Q: How does a small helical binder hold a surface that mixes nonpolar patches and exposed backbone with a scatter of arginines? The target is a MarR family transcriptional regulator from Tomitella.

Target sequence: MIEAEQAGVILGEMVEIGRAFRTAGRRSRERGLTGTKFSVLQQLRESDTRLTGLAERLELSAPVTSRAVQALECEKLAERNPDPDDARAVRISITEAGLAYLTARERAAVTAFTEHLGEWSPDEAARTIETLRTLRGKLTRAFDDLDTAALRAGDRAGARG

Starting binder: DDLLRYLRAYLAAASRYFEMFFFGDDDDDDDDDDDDEAFEELDRAFDRAEDAFQRAFREYRRELRR

The predicted pose of the binder on its target:
């Protein structure tokens, strides 16, 4: 059984990893890099959607989301199509060029990451993968349990902020 | 319960920074306003989640001493 002190250390390490990502992302932003294009296209790869659904999934405002989509259309990475259920409505979908963009970015990221981890032994990599999968599984279950409890409470569903 | 809720929000915000770092592109987008708004929304969400987590974690530790 895990000790409370060990659980606290695990939580602390996860928080510190998040801070490291924030620091790295801020430096990338200062160099003009952005992840919004990737994030939008990733959602569209999973399913076509209306602008409002996209904004909701990305937790962005509608104006910010609309401008991101417009930029992607200008680059021909996304397109608007009539909603088959309502010809007056539109759905946003990823294009072949958009899929190629995602694949290229993912490949580049894996290549760069591999170079940084190239000195890890195969055993270190295997242990890390196993640990991360276990942690992800436990966190996913905990978050799912949290959502189930919120639905049963009723009042908490209305208090979502 | 609250600690887990705040942790989830924190990790969601951190994942956006992760995507920016690993998958970010040198974007020639002339409309910097939408990028700035998206980034500021992310920064505020991260700060709120971290602050909420730290308060909950500090309370948790105080209860362990009692």
């Amino acid at each position: 059984m895990i000790e409370a002190e060990q659980a606290g250390v695990i939580l602390g390490e996860m928080v510190e990893i998040g801070r490291a990502f924030r620091t790295a992302g801020r430096r990338s932003r200062e160099r003009g890099l952005t992840g919004t294009k990737f994030s939008v296209l990733q959602q569209l790869r999973e399913s076509d959607t209306r602008l409002t659904g996209l904004a909701e999934r990305l937790e962005l405002s509608a104006p910010v989301t609309s401008r991101a989509v417009q930029a992607l259309e200008c680059e021909k990475l996304a397109e608007r199509n009539p909603d088959p259920d309502d010809a007056r409505a539109v759905r946003i979908s990823i294009t072949e060029a958009g899929l190629a963009y995602l694949t290229a970015r993912e490949r580049a990221a894996v290549t760069a990451f591999t170079e940084h981890l190239g000195e890890w032994s195969p055993d270190e990599a295997a242990r890390t993968i196993e640990t991360l999968r276990t942690l992800r599984g436990k966190l996913t279950r905990a978050f799912d349990d949290l959502d189930t409890a919120a639905l049963r409470a009723g009042d908490r569903a209305g208090a979502r902020g | 319960d609250d600690l887990l809720r705040y942790l989830r929000a924190y990790l969601a915000a951190a994942s956006r920074y992760f995507e920016m770092f690993f998958f970010g592109d040198d974007d020639d987008d002339d409309d910097d306003d939408d990028d700035d708004e998206a980034f500021e929304e992310l920064d505020r969400a991260f700060d709120r989640a971290e602050d909420a987590f730290q308060r909950a974690f500090r309370e948790y530790r105080r209860e362990l001493r009692r």

A: It has to cover the nonpolar patches while giving partners to the polar groups it buries. This binder uses two helices joined by an acidic loop. All structures and outcomes here come from computation, and none from experiment.

Q: Take the binder edits Y17->N + F46->W. Y17 lies against target F21 and hydrogen-bonds to R22, while F46 rests on target G18 and R22. How does that candidate fare?

A: It underperforms the start in silico by a wide margin, and no reliable binding mode emerges. Asparagine may leave the patch uncovered, or tryptophan may crowd it.

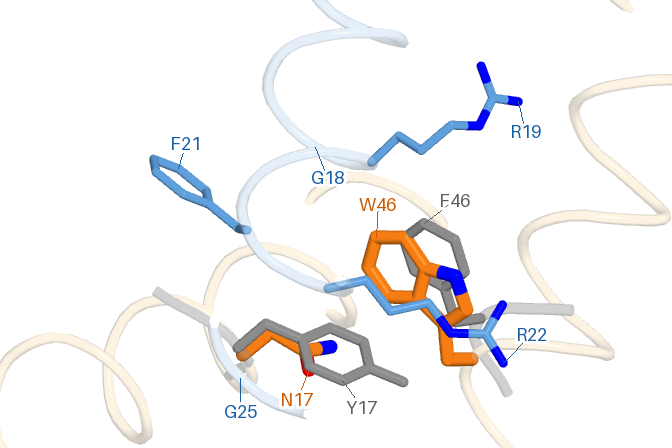
Y17->N + F46->W near target G18, F21 and R22, with old side chains gray, new ones orange and target residues blue. The close-ups each come from a single predicted structure, whose polar contacts are dashed; only those that persist from model to model count as bonds in the text.

Q: What about R16->M + F23->E + E37->R? R16 hydrogen-bonds to the backbone of target L58, F23 sits against target F38, E106 and A109, and E37 pairs with target R67.

A: This candidate underperforms in silico, and its placement is uncertain. Like charges might repel, with E23 near target E106 and R37 near target R67.

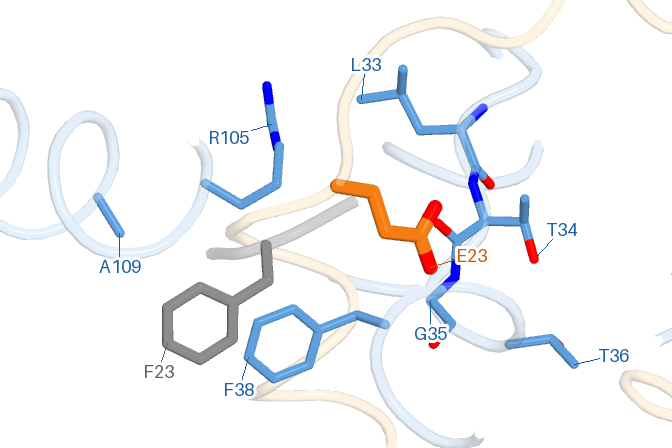
F23->E, laid onto the earlier design's pose, near target F38, R105 and A109.

Q: Y10 covers target V15 and G18 and hydrogen-bonds to the backbone of V15 and R19. E50 forms a salt bridge with that R19. What comes of Y10->H + E50->W?

A: It roughly ties in silico, so the start remains the running best. H10 keeps the packing and the bond to V15, while W50 lies on V15 and R19. Added packing may offset the lost polar contacts.

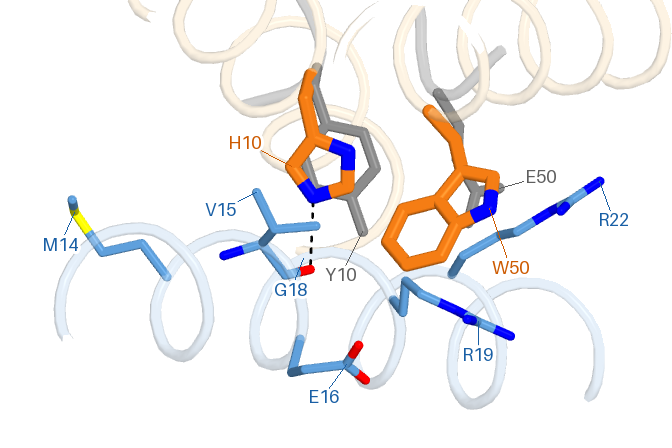
Y10->H + E50->W beside target V15, G18 and R19.

Q: And F23->Y + D35->E? F23 ends the first helix at target F38, E106 and A109, and D35, early in the second, touches target T34.

A: The pair outperforms the start in silico and becomes the running best. Y23 keeps the ring's contacts and adds packing on target R105. E35 hydrogen-bonds to target T36 and the G35 backbone. Slightly longer reach with similar chemistry probably helps, though either edit could be responsible.

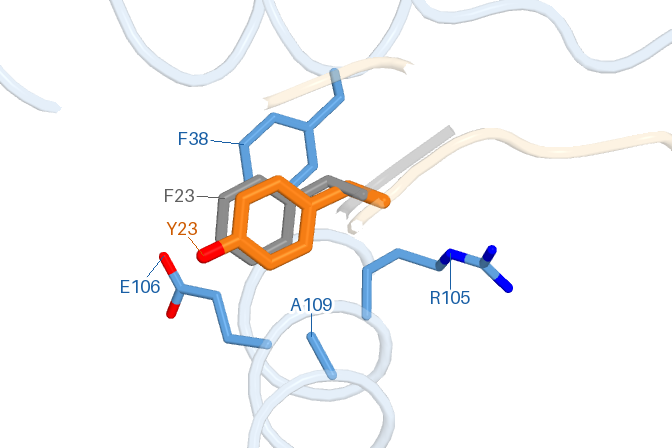
F23->Y among target F38, R105, E106 and A109.

Q: E19 touches target F38 and hydrogen-bonds to S39, and D34 pairs with target R67. How does E19->K + D34->S do?

A: In silico it underperforms the running best heavily, with no dependable pose. Lysine may fit poorly beside S39, and serine offers R67 neither charge nor much surface.

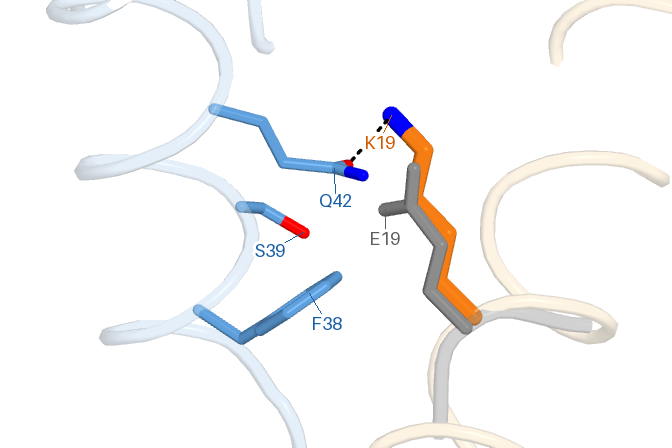
E19->K near target F38, S39 and Q42.

Q: Binder F18 leans on target F21, and binder F21 on target A24. What happens with F18->I + F21->S?

A: The candidate underperforms in silico. I18 still meets target F21, and S21 gains hydrogen bonds to the backbone of target A24 and G25. These apparently cannot replace the surface the rings bury.

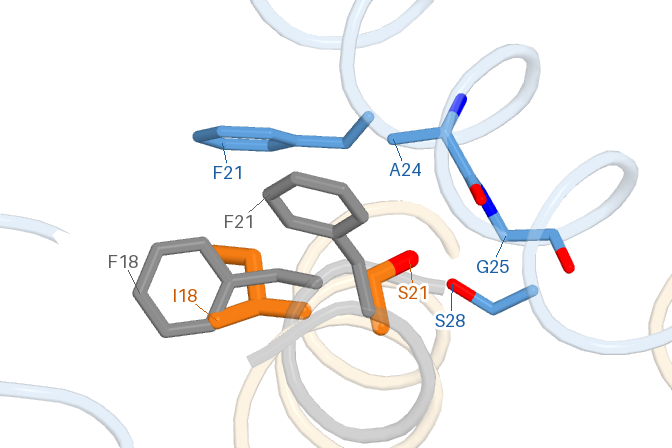
F18->I + F21->S beside target F21, A24 and G25.

Q: Consider Y23->H + G24->M. Y23 nestles against target F38, R105, E106 and A109, and G24 opens the loop with a backbone hydrogen bond to R105.

A: That one underperforms badly in silico and cannot be placed with confidence. Histidine may be too small and polar here, or the turn may need glycine's flexibility.

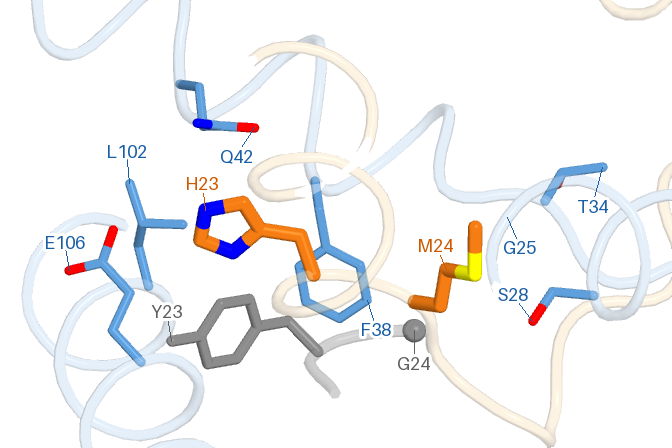
Y23->H + G24->M near target T34, F38 and E106.

Q: Next is Y10->V + R16->L + D32->Q. Y10 spans target V15, G18 and R19, R16 hydrogen-bonds to target S39 and the L58 backbone, and D32 has a backbone bond to target R29.

A: Together they underperform in silico. V10 retains only packing on V15, L16 only packing on L58, and Q32 merely grazes target T34. Losing the hydrogen bonds is a plausible cause.

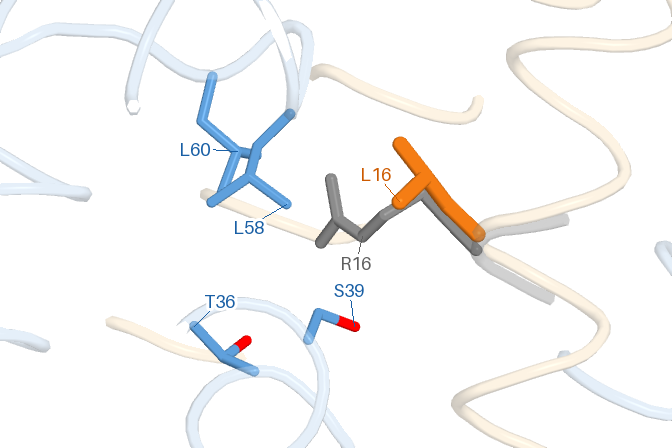
R16->L near target S39, L58 and L60.

Q: What of G24->S + Y60->S? G24 bonds through its backbone to target R105, while Y60, late in the second helix, only brushes target A4 and A7.

A: It underperforms sharply in silico, leaving no trustworthy pose. Since Y60 makes so little contact, suspicion falls on the glycine turn, although Y60 might also support the binder's fold.

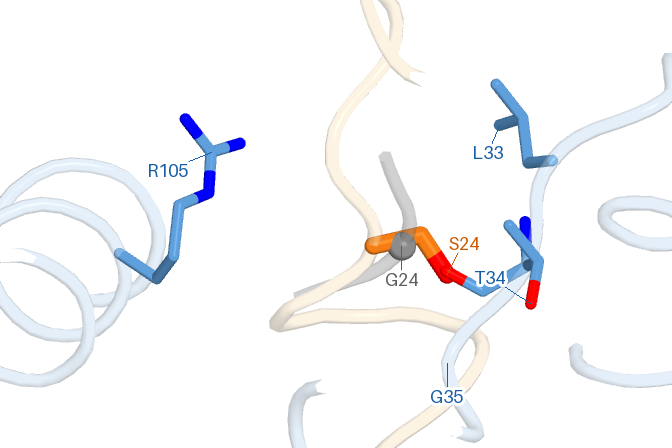
G24->S beside target L33, T34 and R105.

Q: How about Y10->W + L11->I + Y23->P? Y10 lies over target V15 and G18, binder L11 skims target L139, and Y23 occupies the site by target F38 and A109.

A: It underperforms by a large margin in silico, and the complex is poorly defined. Proline removes the ring and can disrupt the helix end, but tryptophan's bulk or isoleucine's branching could also contribute.

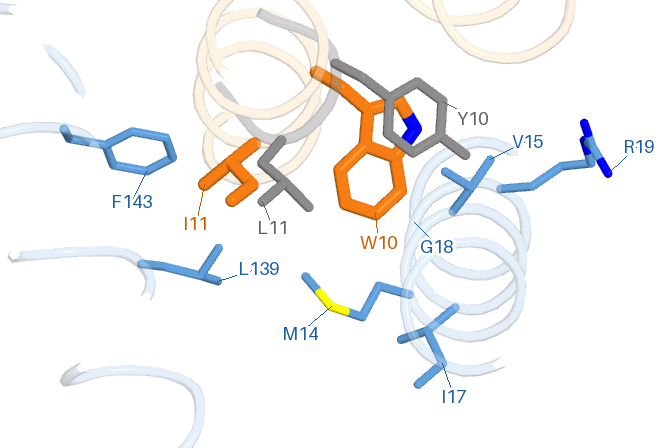
Y10->W + L11->I near target V15, G18 and L139.

Q: Loop residue D25 hydrogen-bonds to target Y101 and, through its backbone, to T34. D43 pairs with target R22 and R26. What does D25->E + D43->E do?

A: It outperforms the running best in silico and takes its place. Those polar contacts all survive, and E25 also packs on Y101. The longer acids may reach their partners more comfortably, but the contacts change too little to explain much.

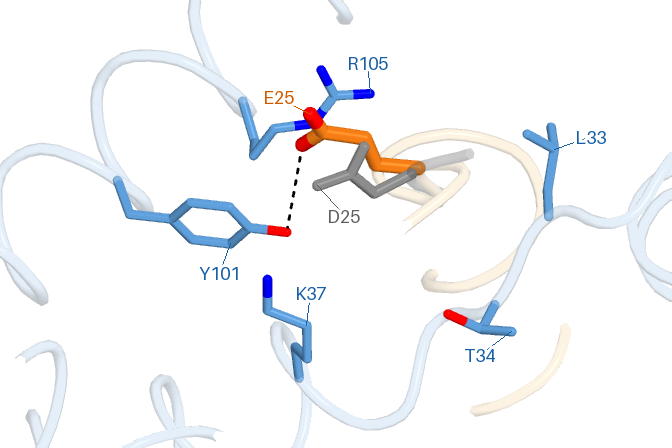
D25->E beside target T34, Y101 and R105.

Q: Y17 covers target F21, R22 and G25 and hydrogen-bonds to R22, while F22 lies on target A109 and F113. What follows from Y17->I + F22->V?

A: In silico, the candidate underperforms. I17 touches only R22, without the hydrogen bond, and V22 hardly reaches A109. Short branched side chains seem unable to span what the rings cover.

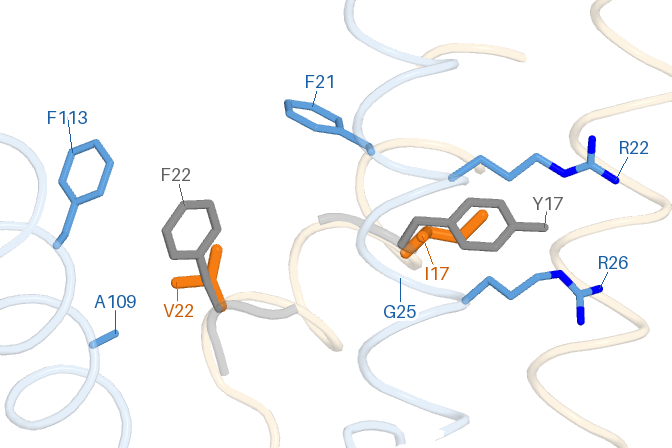
Y17->I + F22->V near target F21, R22, A109 and F113.

Q: And E19->N + E25->P? E19 meets target F38 and S39, and E25 ties the loop to target T34 and Y101.

A: This pair underperforms severely in silico. N19 keeps its partners and adds a hydrogen bond to target Q42. P25 shifts to target L33 and R105, losing T34 and Y101. Proline, with no backbone NH to donate, is the likelier cause.

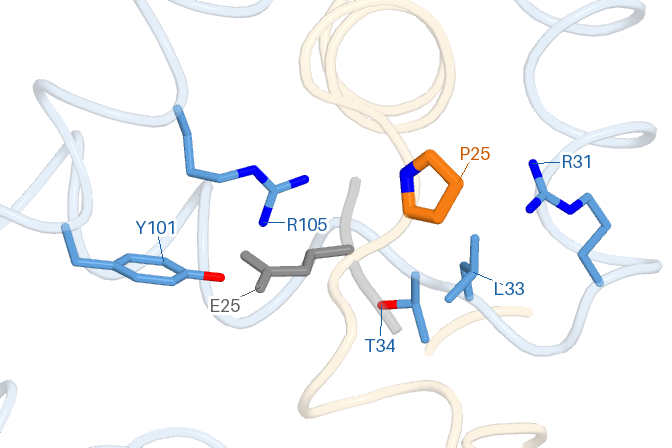
E25->P near target L33, T34, Y101 and R105.

Q: D34 pairs with target R67, F39 rests on target R26 and R29, and F46 on target R22. How does D34->A + F39->Y + F46->V compare?

A: It underperforms in silico. A34 lets go of R67 and scarcely meets target V64, Y39 keeps only R29, and V46 stays on R22. Thinner contact along the second helix may be the reason.

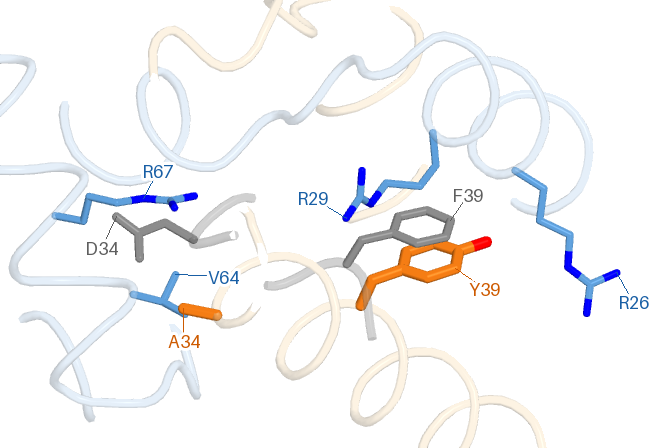
D34->A + F39->Y near target R26, R29, V64 and R67.

Q: Now E19->N + D27->V + D34->L. E19 contacts target F38 and S39, D27 sits near the like charge of target E75, and D34 has its salt bridge to target R67.

A: The trio outperforms in silico and is the new running best. N19 hydrogen-bonds to both S39 and Q42. V27 packs on target T34 and bonds backbone to backbone with target G32. L34 covers target V64, R67 and A68, suggesting that nonpolar bulk can replace the salt bridge where serine and alanine offer too little. The credit cannot be divided, but N19's presence here points further to proline in the earlier pairing.

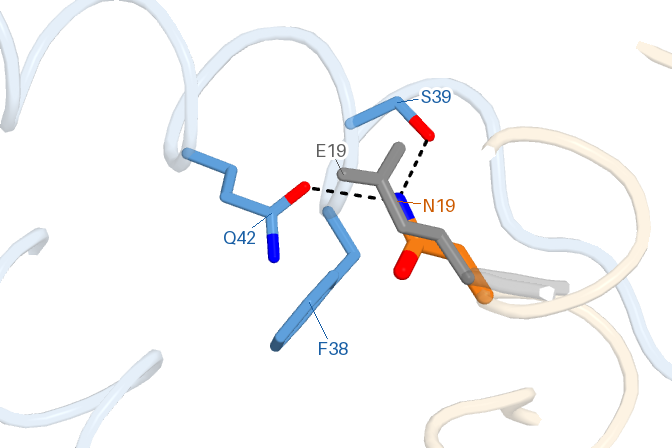
E19->N beside target F38, S39 and Q42.

Q: L7 touches target M14, and F57 lies on target G8 and L11. What is predicted for L7->N + F57->T?

A: The candidate underperforms the running best in silico. N7 meets target F143 instead, T57 has no lasting contact, and binder L4 and R8 lose packing too. Small polar residues probably suit this nonpolar end poorly.

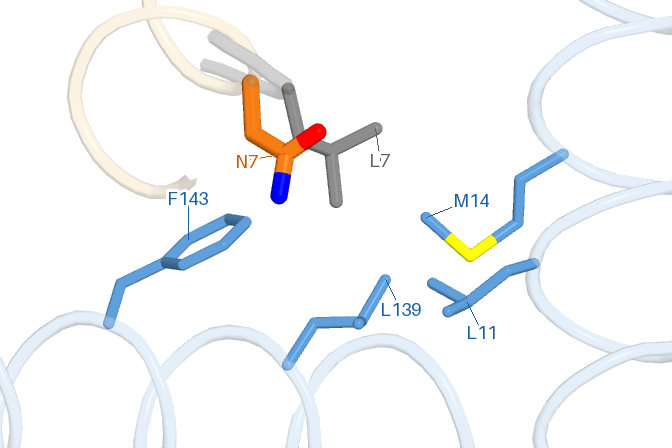
L7->N among target L11, M14, L139 and F143.

Q: What about D1->S + Y60->W? D1 only brushes target L146, and Y60 is just as lightly engaged with target A4.

A: It outperforms in silico and takes over as the running best. S1 remains peripheral, while W60 settles on target A7 and G8. Such small residues leave room for a broad ring, which plausibly explains the gain, though the edits are not separated.

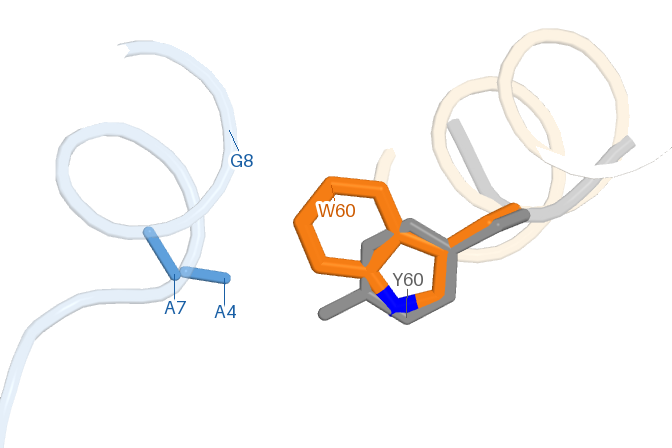
Y60->W near target A4, A7 and G8.

Q: L7 now sits loosely by target L11, M14 and L139, and G24 keeps its backbone bond to target R105. How does L7->F + G24->A fare?

A: It underperforms in silico despite added packing, with F7 on target L11, M14 and V15 and A24 on target L33. Binder E25 loses one of its hydrogen bonds to target T34. Every candidate replacing G24 falls behind, which suggests the turn prefers glycine, although each also carries another edit.

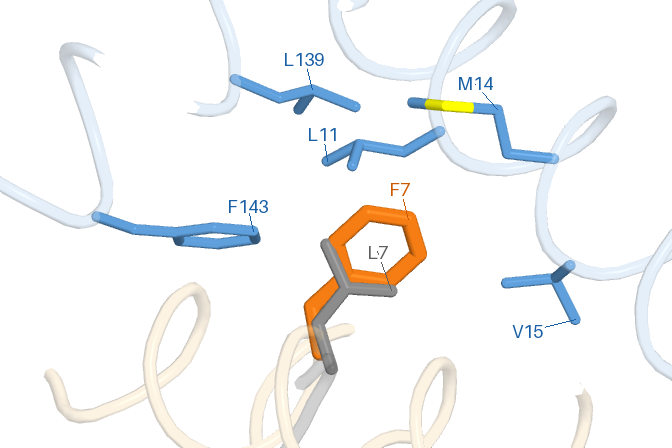
L7->F near target L11, M14 and V15.

Q: Which design is best overall?

A: The one carrying D1->S + E19->N + F23->Y + D25->E + D27->V + D34->L + D35->E + D43->E + Y60->W. It far outperforms the start in silico, with a confidently predicted interface.

Final binder: SDLLRYLRAYLAAASRYFNMFFYGEDVDDDDDDLEDEAFEELERAFDRAEDAFQRAFREWRRELRR

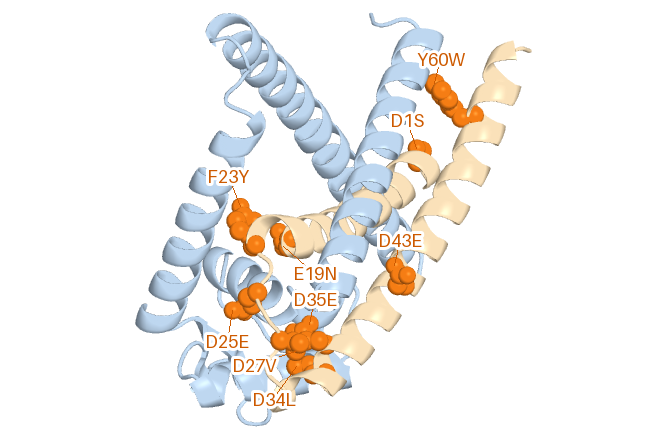
The whole final complex, with the target pale blue, the binder pale orange and side chains that differ from the start as orange spheres.

Q: So what does this target want from a binder?

A: The predictions favor aromatic cover along the first helix: binder Y10 and Y17 over the target stretch from V15 to G25, F18 and F21 on target F21 and A24, and F22 and Y23 around target F113, A109 and F38. On the second helix, they favor rings at binder 46, 57 and 60, over target glycines and their neighbors, and leucine at 34 against target V64 and A68.

The favored polar contacts are binder R16 to the target L58 backbone, N19 to target S39 and Q42, and E35 to target T36, with acids at binder 36, 37, 43 and 47 facing the target's arginines. In the loop, the predictions favor glycine at 24, glutamate at 25 and valine at 27 to hold the target's G32 to T34 segment and nearby Y101 and R105.

They disfavor shrinking the interface rings, proline at binder 23 or 25, any side chain at 24, and positive charge at 19 or 37. Because the edits come in groups, each preference for a single position remains an inference.